Side-chain changes in a minibinder for RNA 2',3'-cyclic phosphodiesterase

The target was RNA 2',3'-cyclic phosphodiesterase from a Betaproteobacteria bacterium.

Target sequence: MSEAAETVRLFFALWPANALQEKLAIWARQAADRGRAMRRENIHLTLAFLGATEASLIPSLTAHALSVRFGPIRLPLDRVGYWKHNRIIWCGAGEEPQALVALVDALRTRLDAGGIHYDHKPFVSHITLVRNAHGLPAVPAWIPLVWQAHDFALVSSTRVEGRVSYAVLQRFPAAAD

Starting binder sequence: MKRFTFDKLFDAASDAFGIDDDSEEEILFKVLEKYYDELAKYESISEALAAMEKIFQKELAKQ

Modelled complex:
Amino acid sequence: MSEAAETVRLFFALWPANALQEKLAIWARQAADRGRAMRRENIHLTLAFLGATEASLIPSLTAHALSVRFGPIRLPLDRVGYWKHNRIIWCGAGEEPQALVALVDALRTRLDAGGIHYDHKPFVSHITLVRNAHGLPAVPAWIPLVWQAHDFALVSSTRVEGRVSYAVLQRFPAAAD
Amino acid sequence: MKRFTFDKLFDAASDAFGIDDDSEEEILFKVLEKYYDELAKYESISEALAAMEKIFQKELAKQ
């Protein structure tokens, strides 16, 4: 006898390779001061936040995400900033790549067509580096990086021992050039 | 009366609740915005956090 629908917290993201996560985590630890640097394994760029979602929808989400056609994305991480309203230090592109905006638009279109709930706030790409921050420190200096993204991911969020833990459920590759 | 600034309560809660998710951080901020006047009056940080955690968990369940 199946229970009431189980939910899982889900989002779609660009998930950096370990080497990029490591470089970002090193900077974040040096910049954190009294804040809390993101753990290396949790560093990512959210594309669409779904929140609590019926687990039975995961096959449908996978099908919709597989139907999204996109090319590899070159994302310059050449800007770092501070958002006071949620106390985070973040990095991202000074100019959003059109390929990234197009990916998010295509993904949202598929989610809409499937009747799938997601956060409809305007997309502002960023990678959270430090939480609980008190401003952007003068040092260390930001060292621009370039992220060559070749897939995006469906990610689940759970809490383990009182901390959030992310698991990449599936990756969705870019089309070959 | 108020024993803790907004910043102190936010920082303490974010750390204590192990928040590593932007959406959870936004919920925490909204909870604190709404209930700051009450939460800042507790005698200790740990009492304030215990009360805040109950509200925060309720708001998380709505997501």
């Amino acid at each position: 006898m199946s229970e009431a629908a189980e939910t899982v917290r889900l989002f779609f993201a660009l998930w950096p390779a370990n080497a990029l996560q490591e470089k970002l985590a090193i900077w974040a630890r040096q910049a954190a001061d009294r804040g809390r640097a993101m753990r290396r394994e949790n560093i990512h760029l959210t594309l669409a936040f779904l929140g609590a979602t019926e687990a039975s929808l995961i096959p449908s989400l996978t099908a919709h995400a597989l139907s999204v056609r996109f090319g590899p994305i070159r994302l310059p991480l050449d800007r770092v900033g501070y958002w006071k309203h949620n106390r985070i230090i973040w990095c991202g592109a000074g100019e959003e790549p059109q390929a990234l905006v197009a990916l998010v638009d295509a993904l949202r279109t598929r989610l809409d067509a499937g009747g799938i709930h997601y956060d409809h706030k305007p997309f502002v790409s960023h990678i959270t580096l430090v939480r609980n921050a008190h401003g952007l420190p003068a040092v260390p200096a930001w060292i621009p990086l370039v992220w060559q993204a070749h897939d995006f991911a469906l990610v689940s969020s759970t809490r383990v021992e009182g901390r959030v833990s992310y698991a990449v459920l599936q990756r969705f590759p870019a089309a070959a050039d | 009366m108020k024993r803790f600034t907004f910043d102190k309560l936010f920082d303490a809660a974010s750390d204590a609740f192990g928040i590593d998710d932007d959406s959870e951080e936004e919920i925490l901020f909204k909870v604190l915005e709404k209930y700051y006047d009450e939460l800042a009056k507790y005698e200790s940080i740990s009492e304030a956090l215990a009360a805040m955690e109950k509200i925060f968990q309720k708001e998380l369940a709505k997501q």

All structures and binding outcomes here were computed predictions, and none was measured in an experiment.

The first variant, I19E + F29K, was predicted to bind about as tightly as the starting binder, which remained the baseline. The start had no reliable placement on the target. In the variant, the binder's loop residue Glu19 formed a salt bridge with target Arg9 and lay against target Phe49, while Lys29, in the second helix, found no lasting partner. Those new contacts brought no overall advantage.

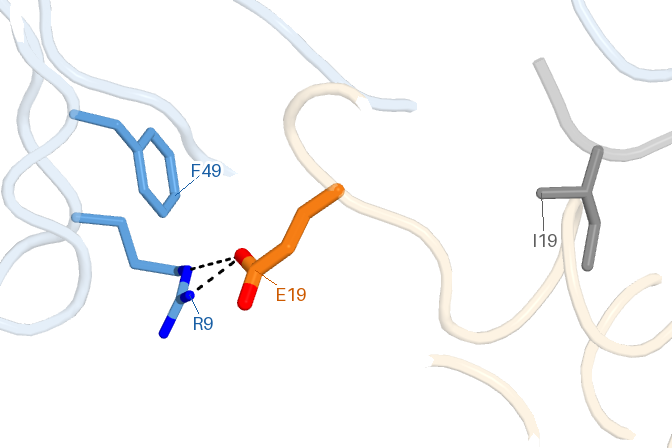
I19E near target Arg9 and Phe49, with the old binder overlaid on the new pose, the old side chain gray, the new one orange and target residues blue. These views use one predicted model apiece and draw its polar contacts as dashes; the text follows the consensus of the predictions, so the two can differ.

With D7N + E24K, the binder was predicted to bind more weakly. This removed an acid from each of the first two helices and added a positive charge. Neither design settled convincingly on the target, so contacts could not explain the difference.

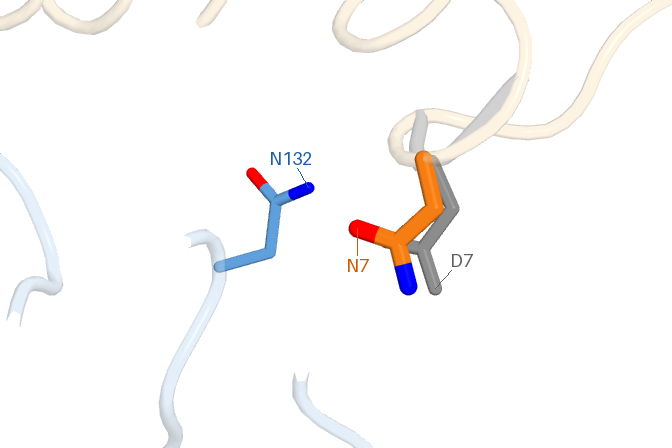
D7N near target Asn132, with the old binder overlaid on the new pose.

I19V + D21E was predicted to bind far more tightly and became the baseline. The binder now had a well-defined position. In its loop, the backbone of Val19 hydrogen-bonded to target Arg36, and Glu21 made a salt bridge with target Arg9, a hydrogen bond to Ser157 and contact with Val164. Glutamate reaches one carbon farther than aspartate, which may have brought those partners within range, although the two replacements were not tested separately.

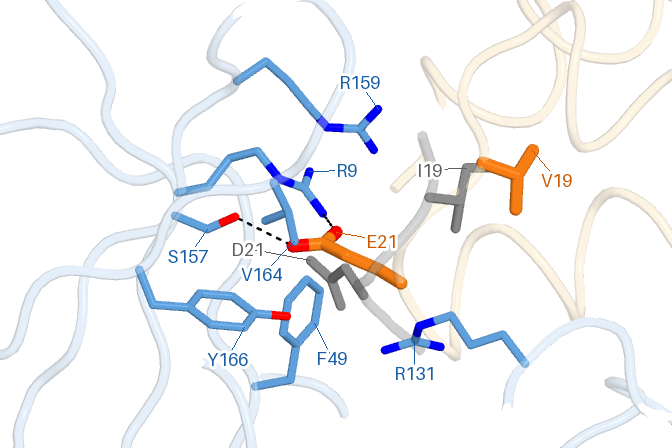
D21E and I19V, with target residues including Arg9, Ser157 and Val164.

Predicted binding was much weaker for D7S + E21S. In the baseline, binder Asp7 paired with target Arg87 and rested against His134, while Glu21 held target Arg9. Small, neutral serines could make neither salt bridge, a likely reason that the model no longer placed the binder reliably.

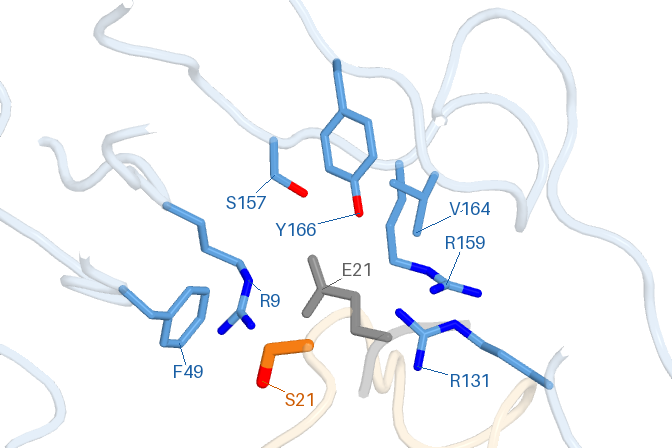
E21S, with target residues including Arg9, Ser157 and Val164.

D20E, on its own, was also predicted to bind far more weakly. The binder's Asp20 had bridged target Arg36 and Arg131, hydrogen-bonded through its backbone to Arg131, and both touched target Val164 and bonded to its backbone. With glutamate there was no dependable pose. Since the charge was unchanged, this loop position appeared sensitive to side-chain length.

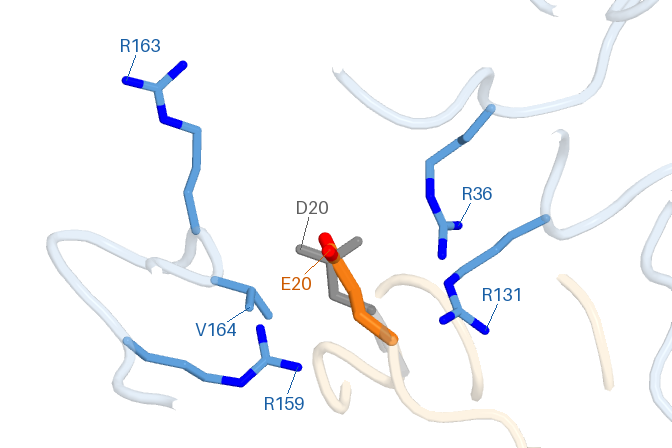
D20E among target Arg36, Arg131, Arg159, Arg163 and Val164.

The variant F10T + E21I was predicted to bind more weakly. Binder Phe10 had lain against target Arg87, whereas Thr10 touched Asn132. Ile21 met target Phe49 but gave up the glutamate's polar bonds. The binder shifted, losing hydrogen bonds to target His134 and Asn132, and its backbone bond to target Arg159 moved from Gly18 to Ala16. A hydrophobic contact apparently did not make up for these losses.

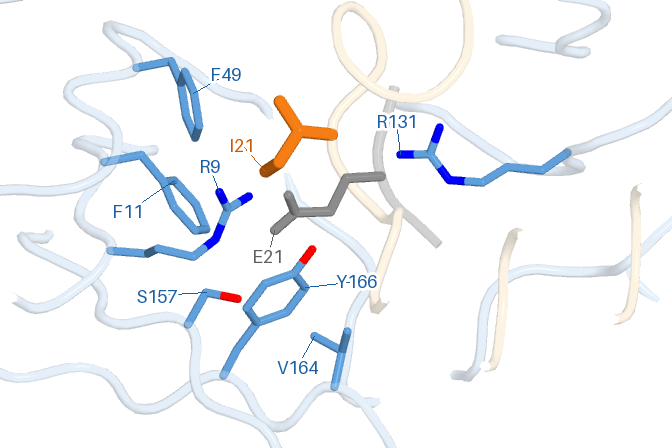
E21I, with target residues including Arg9, Phe49 and Ser157.

For F10D + E24D, the prediction was weaker binding. Binder Asp10 formed a salt bridge with target Arg87 in place of the ring contact, and the shortened acid at 24 switched from target Arg159 to Arg9. Binder Ser14 and Phe17 gained contacts, but Asp7 lost target Arg87, Asp11 lost His134 and Asp20 lost Arg36. The added acid may simply have competed for an arginine that already had partners.

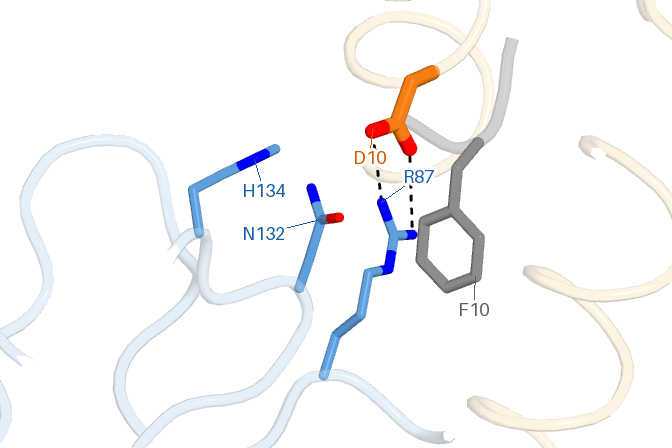
F10D beside target Arg87, Asn132 and His134.

D7S + D22I was predicted to bind much more weakly. Binder Asp22, at the beginning of the second helix, had hydrogen-bonded to target His126 and Thr128 and paired with Arg131. Isoleucine's side chain could do none of this, and Ser7 could not keep the salt bridge to target Arg87. The pose became uncertain, with either replacement possibly responsible.

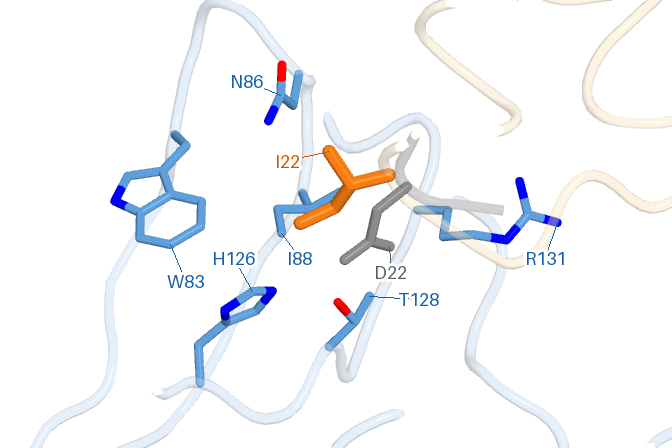
D22I, with target residues including His126, Thr128 and Arg131.

Far weaker binding was predicted for E21R + E26D. Binder Glu26 had rested on target His85 and paired with Lys121, and the replacement shortened its reach. Arg21 put a positive charge where an acid had engaged target Arg9. Repulsion there was a plausible cause of the lost pose, though it was not isolated.

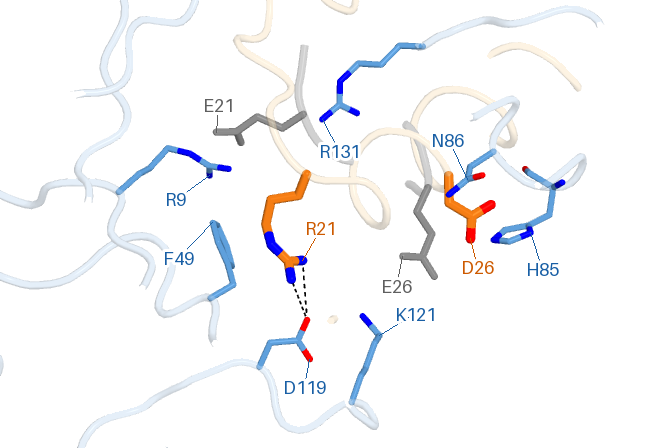
E21R and E26D, with target residues including Arg9, His85 and Lys121.

With D7A + D11K, predicted binding weakened greatly. Both of these first-helix aspartates had paired with target Arg87, and Asp11 had also hydrogen-bonded to target His134. Removing one charge and reversing the other probably left this basic patch without a suitable partner, and no trustworthy placement remained.

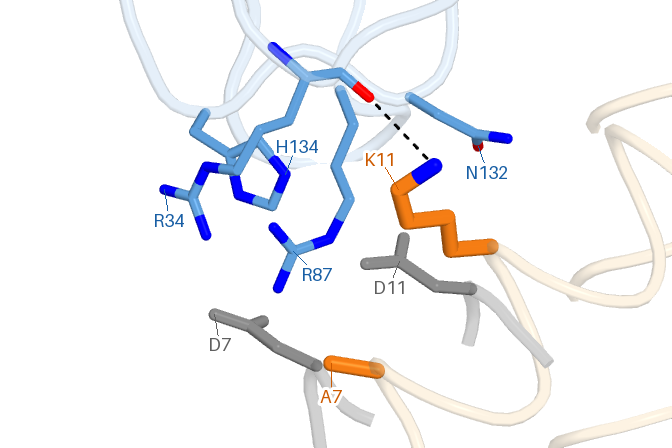
D11K and D7A near target Arg34, Arg87, Asn132 and His134.

The single replacement S23H was predicted to bind more tightly, and it was carried forward into the baseline. Binder Ser23, early in the second helix, had only grazed target Arg9 and Phe49. His23 settled against Phe49, suggesting that its larger, flat ring covered an aromatic surface that serine had left underused.

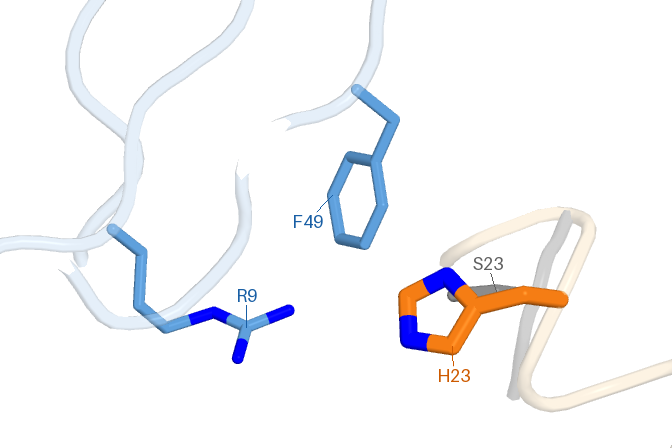
S23H beside target Arg9 and Phe49.

Against that baseline, D20E + E26D was predicted to bind more weakly. This time the pose survived, and binder Glu20 kept the bonds involving backbone atoms and touched target Arg163 and Val164, but lost the salt bridges to Arg36 and Arg131. Binder Asp26 retained target Lys121 and traded contact with His85 for a hydrogen bond to Asn86, while binder Ser14 let go of target Asn132. The longer acid at 20 again seemed a poor fit.

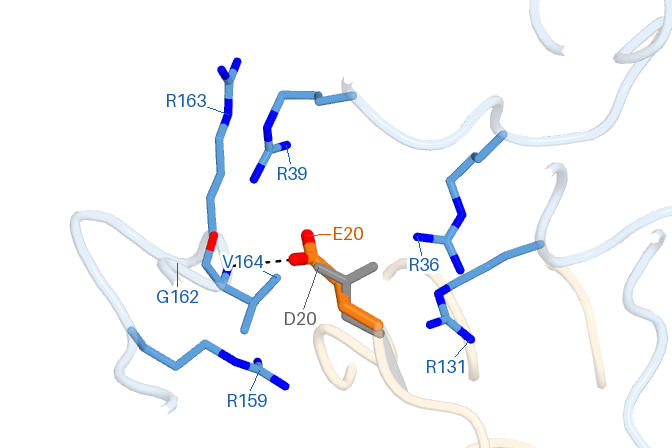
D20E, with target residues including Arg36, Arg131, Arg163 and Val164.

D20E + F29Y gave weaker predicted binding. Binder Tyr29 lay against target Lys84, His85 and Arg87, as phenylalanine had. Glu20 again lacked the aspartate's salt bridges, and although binder Phe10 gained contact with target Asn132, Glu21 slipped off Val164. Given the earlier result for D20E alone, position 20 was the likelier cause.

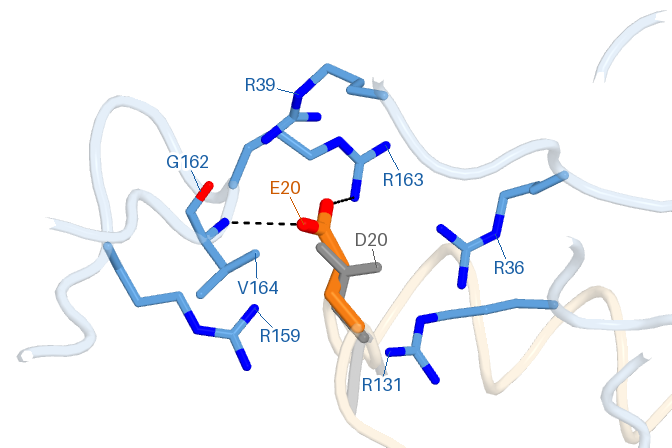
D20E, with target residues including Arg36, Arg131 and Val164.

E25A + F29Y was predicted to bind far more tightly and became the new baseline. Binder Glu25 had touched target Asn86 and formed a salt bridge with Arg131, whereas Ala25 kept only the Asn86 contact. Tyr29 had the same target neighbours as before. The contacts did not explain the gain. Alanine favors helices and may have eased crowding among the binder's acids, but the tyrosine could also have contributed.

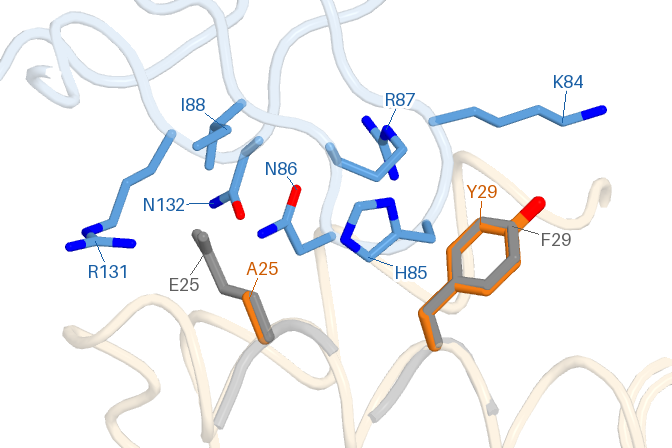
F29Y and E25A, with target residues including Lys84, His85, Asn86, Arg87 and Arg131.

D20K was predicted to bind more weakly than this baseline. Binder Lys20 kept the backbone bond to target Arg131 and touched Arg159 and Val164, but lost the salt bridge to Arg36 and the bond to the Val164 backbone. Binder Asp15 picked up target Arg36, while Val19 lost its bond to that arginine and Glu21 left Val164. A long, positive side chain seemed ill suited to a site surrounded by arginines.

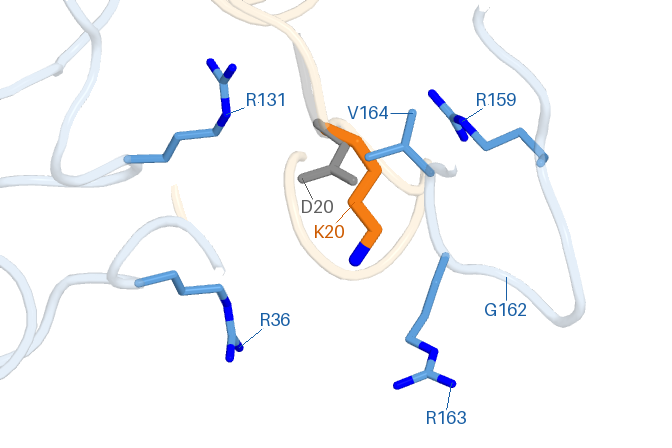
D20K, with target residues including Arg36, Arg131, Arg159 and Val164.

For E21K + A25S, the model predicted much weaker binding. Binder Ser25 touched target Asn86 just as alanine had. Lys21 lay against target Phe49 and abandoned the glutamate's contacts with Arg9, Ser157 and Val164. The charge reversal was the more evident problem, though serine's lower helix preference may have added to it.

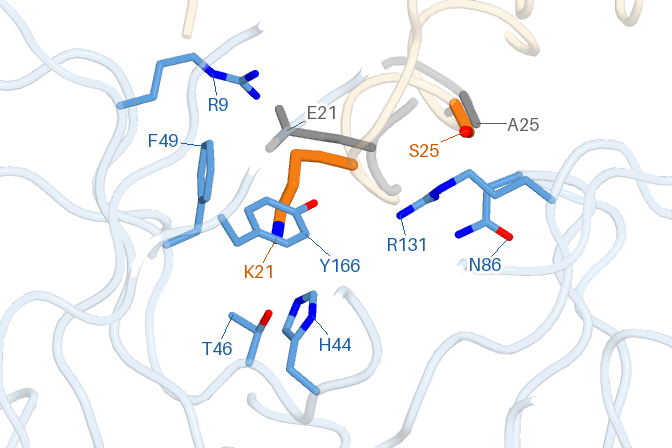
E21K and A25S, with target residues including Arg9, Phe49 and Asn86.

D20W + E24Q was predicted to bind far more weakly. Binder Trp20 rested on target Arg36 and Val164 and kept its backbone bond to Arg131, but could form no salt bridge. Neutral Gln24 lost target Arg159 and only brushed Arg9. Binder Ser14 gained a hydrogen bond to target Arg36, and Glu21 lost contact with Val164. Bulk and neutral polarity apparently could not stand in for the acids.

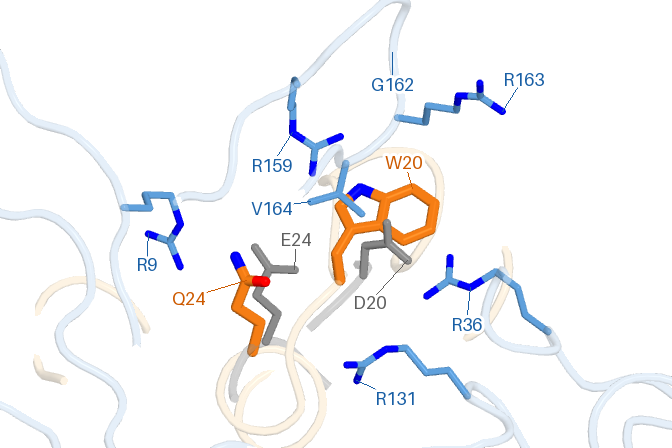
D20W and E24Q, with target residues including Arg9, Arg36, Arg159 and Val164.

The variant V19L + E21W had much weaker predicted binding. Binder Leu19 kept the backbone bond to target Arg36 but lost the one to Arg163. Trp21 spread across target Arg9, Phe11, Phe49 and Ser157 without the glutamate's polar bonds. Binder Glu24 moved from target Arg159 to Arg9, while Asp20 took up Arg159 and lost the Val164 backbone. The larger side chains seemed to disturb the loop's bonding pattern.

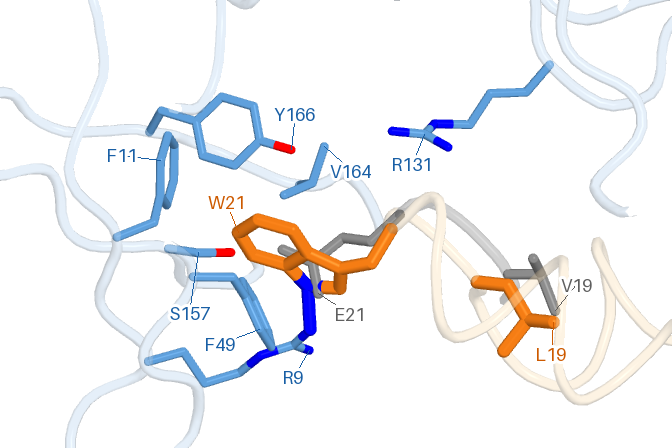
E21W and V19L, with target residues including Arg9, Phe11, Phe49 and Ser157.

The best design overall carried I19V + D21E + S23H + E25A + F29Y. It had a confidently modelled interface and was predicted to bind far more tightly than the start.

Final binder sequence: MKRFTFDKLFDAASDAFGVDEDHEAEILYKVLEKYYDELAKYESISEALAAMEKIFQKELAKQ

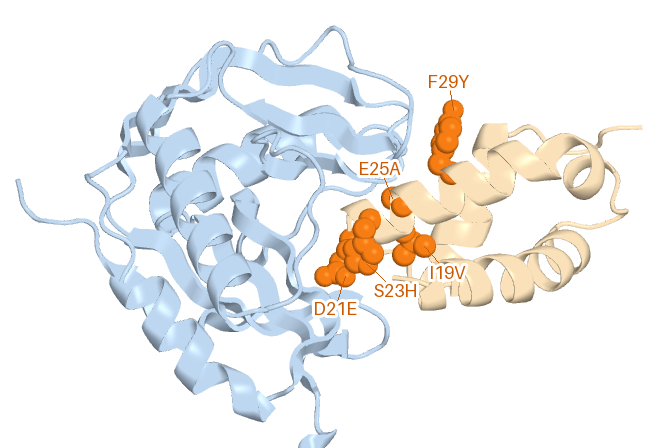
The final complex, with the target pale blue, the binder pale orange and the side chains that differ from the start as orange spheres.

For this basic target surface, the predictions favored acids of the proper length, centred on the binder's loop and the start of its second helix. Position 20 did best as a short aspartate beside target Arg36 and Val164, position 21 as a glutamate reaching Arg9 and Ser157, and position 22 as an aspartate meeting His126, Thr128 and Arg131. On the flanks, the favored design kept binder Asp7 and Asp11 at target Arg87, Asp15 at Arg163, Glu24 at Arg159 and Glu26 at Lys121. Except at position 20, the evidence for these acids came from paired replacements or modelled contacts alone.

Among the other positions, the predictions favored a histidine ring at 23 against target Phe49, and aromatic rings at 10 and 29 along target Arg87. They also favored valine at 19, whose backbone bonded to target Arg36 and Arg163, and a small alanine at 25, though neither was tested alone. They argued against lengthening the acid at 20, putting positive or bulky hydrophobic side chains at 20 or 21, and stripping the acids from the first helix. Nor did they reward every salt bridge, since a variant that added one at 10 lost ground and a variant that gave one up at 25 was predicted to bind far more tightly.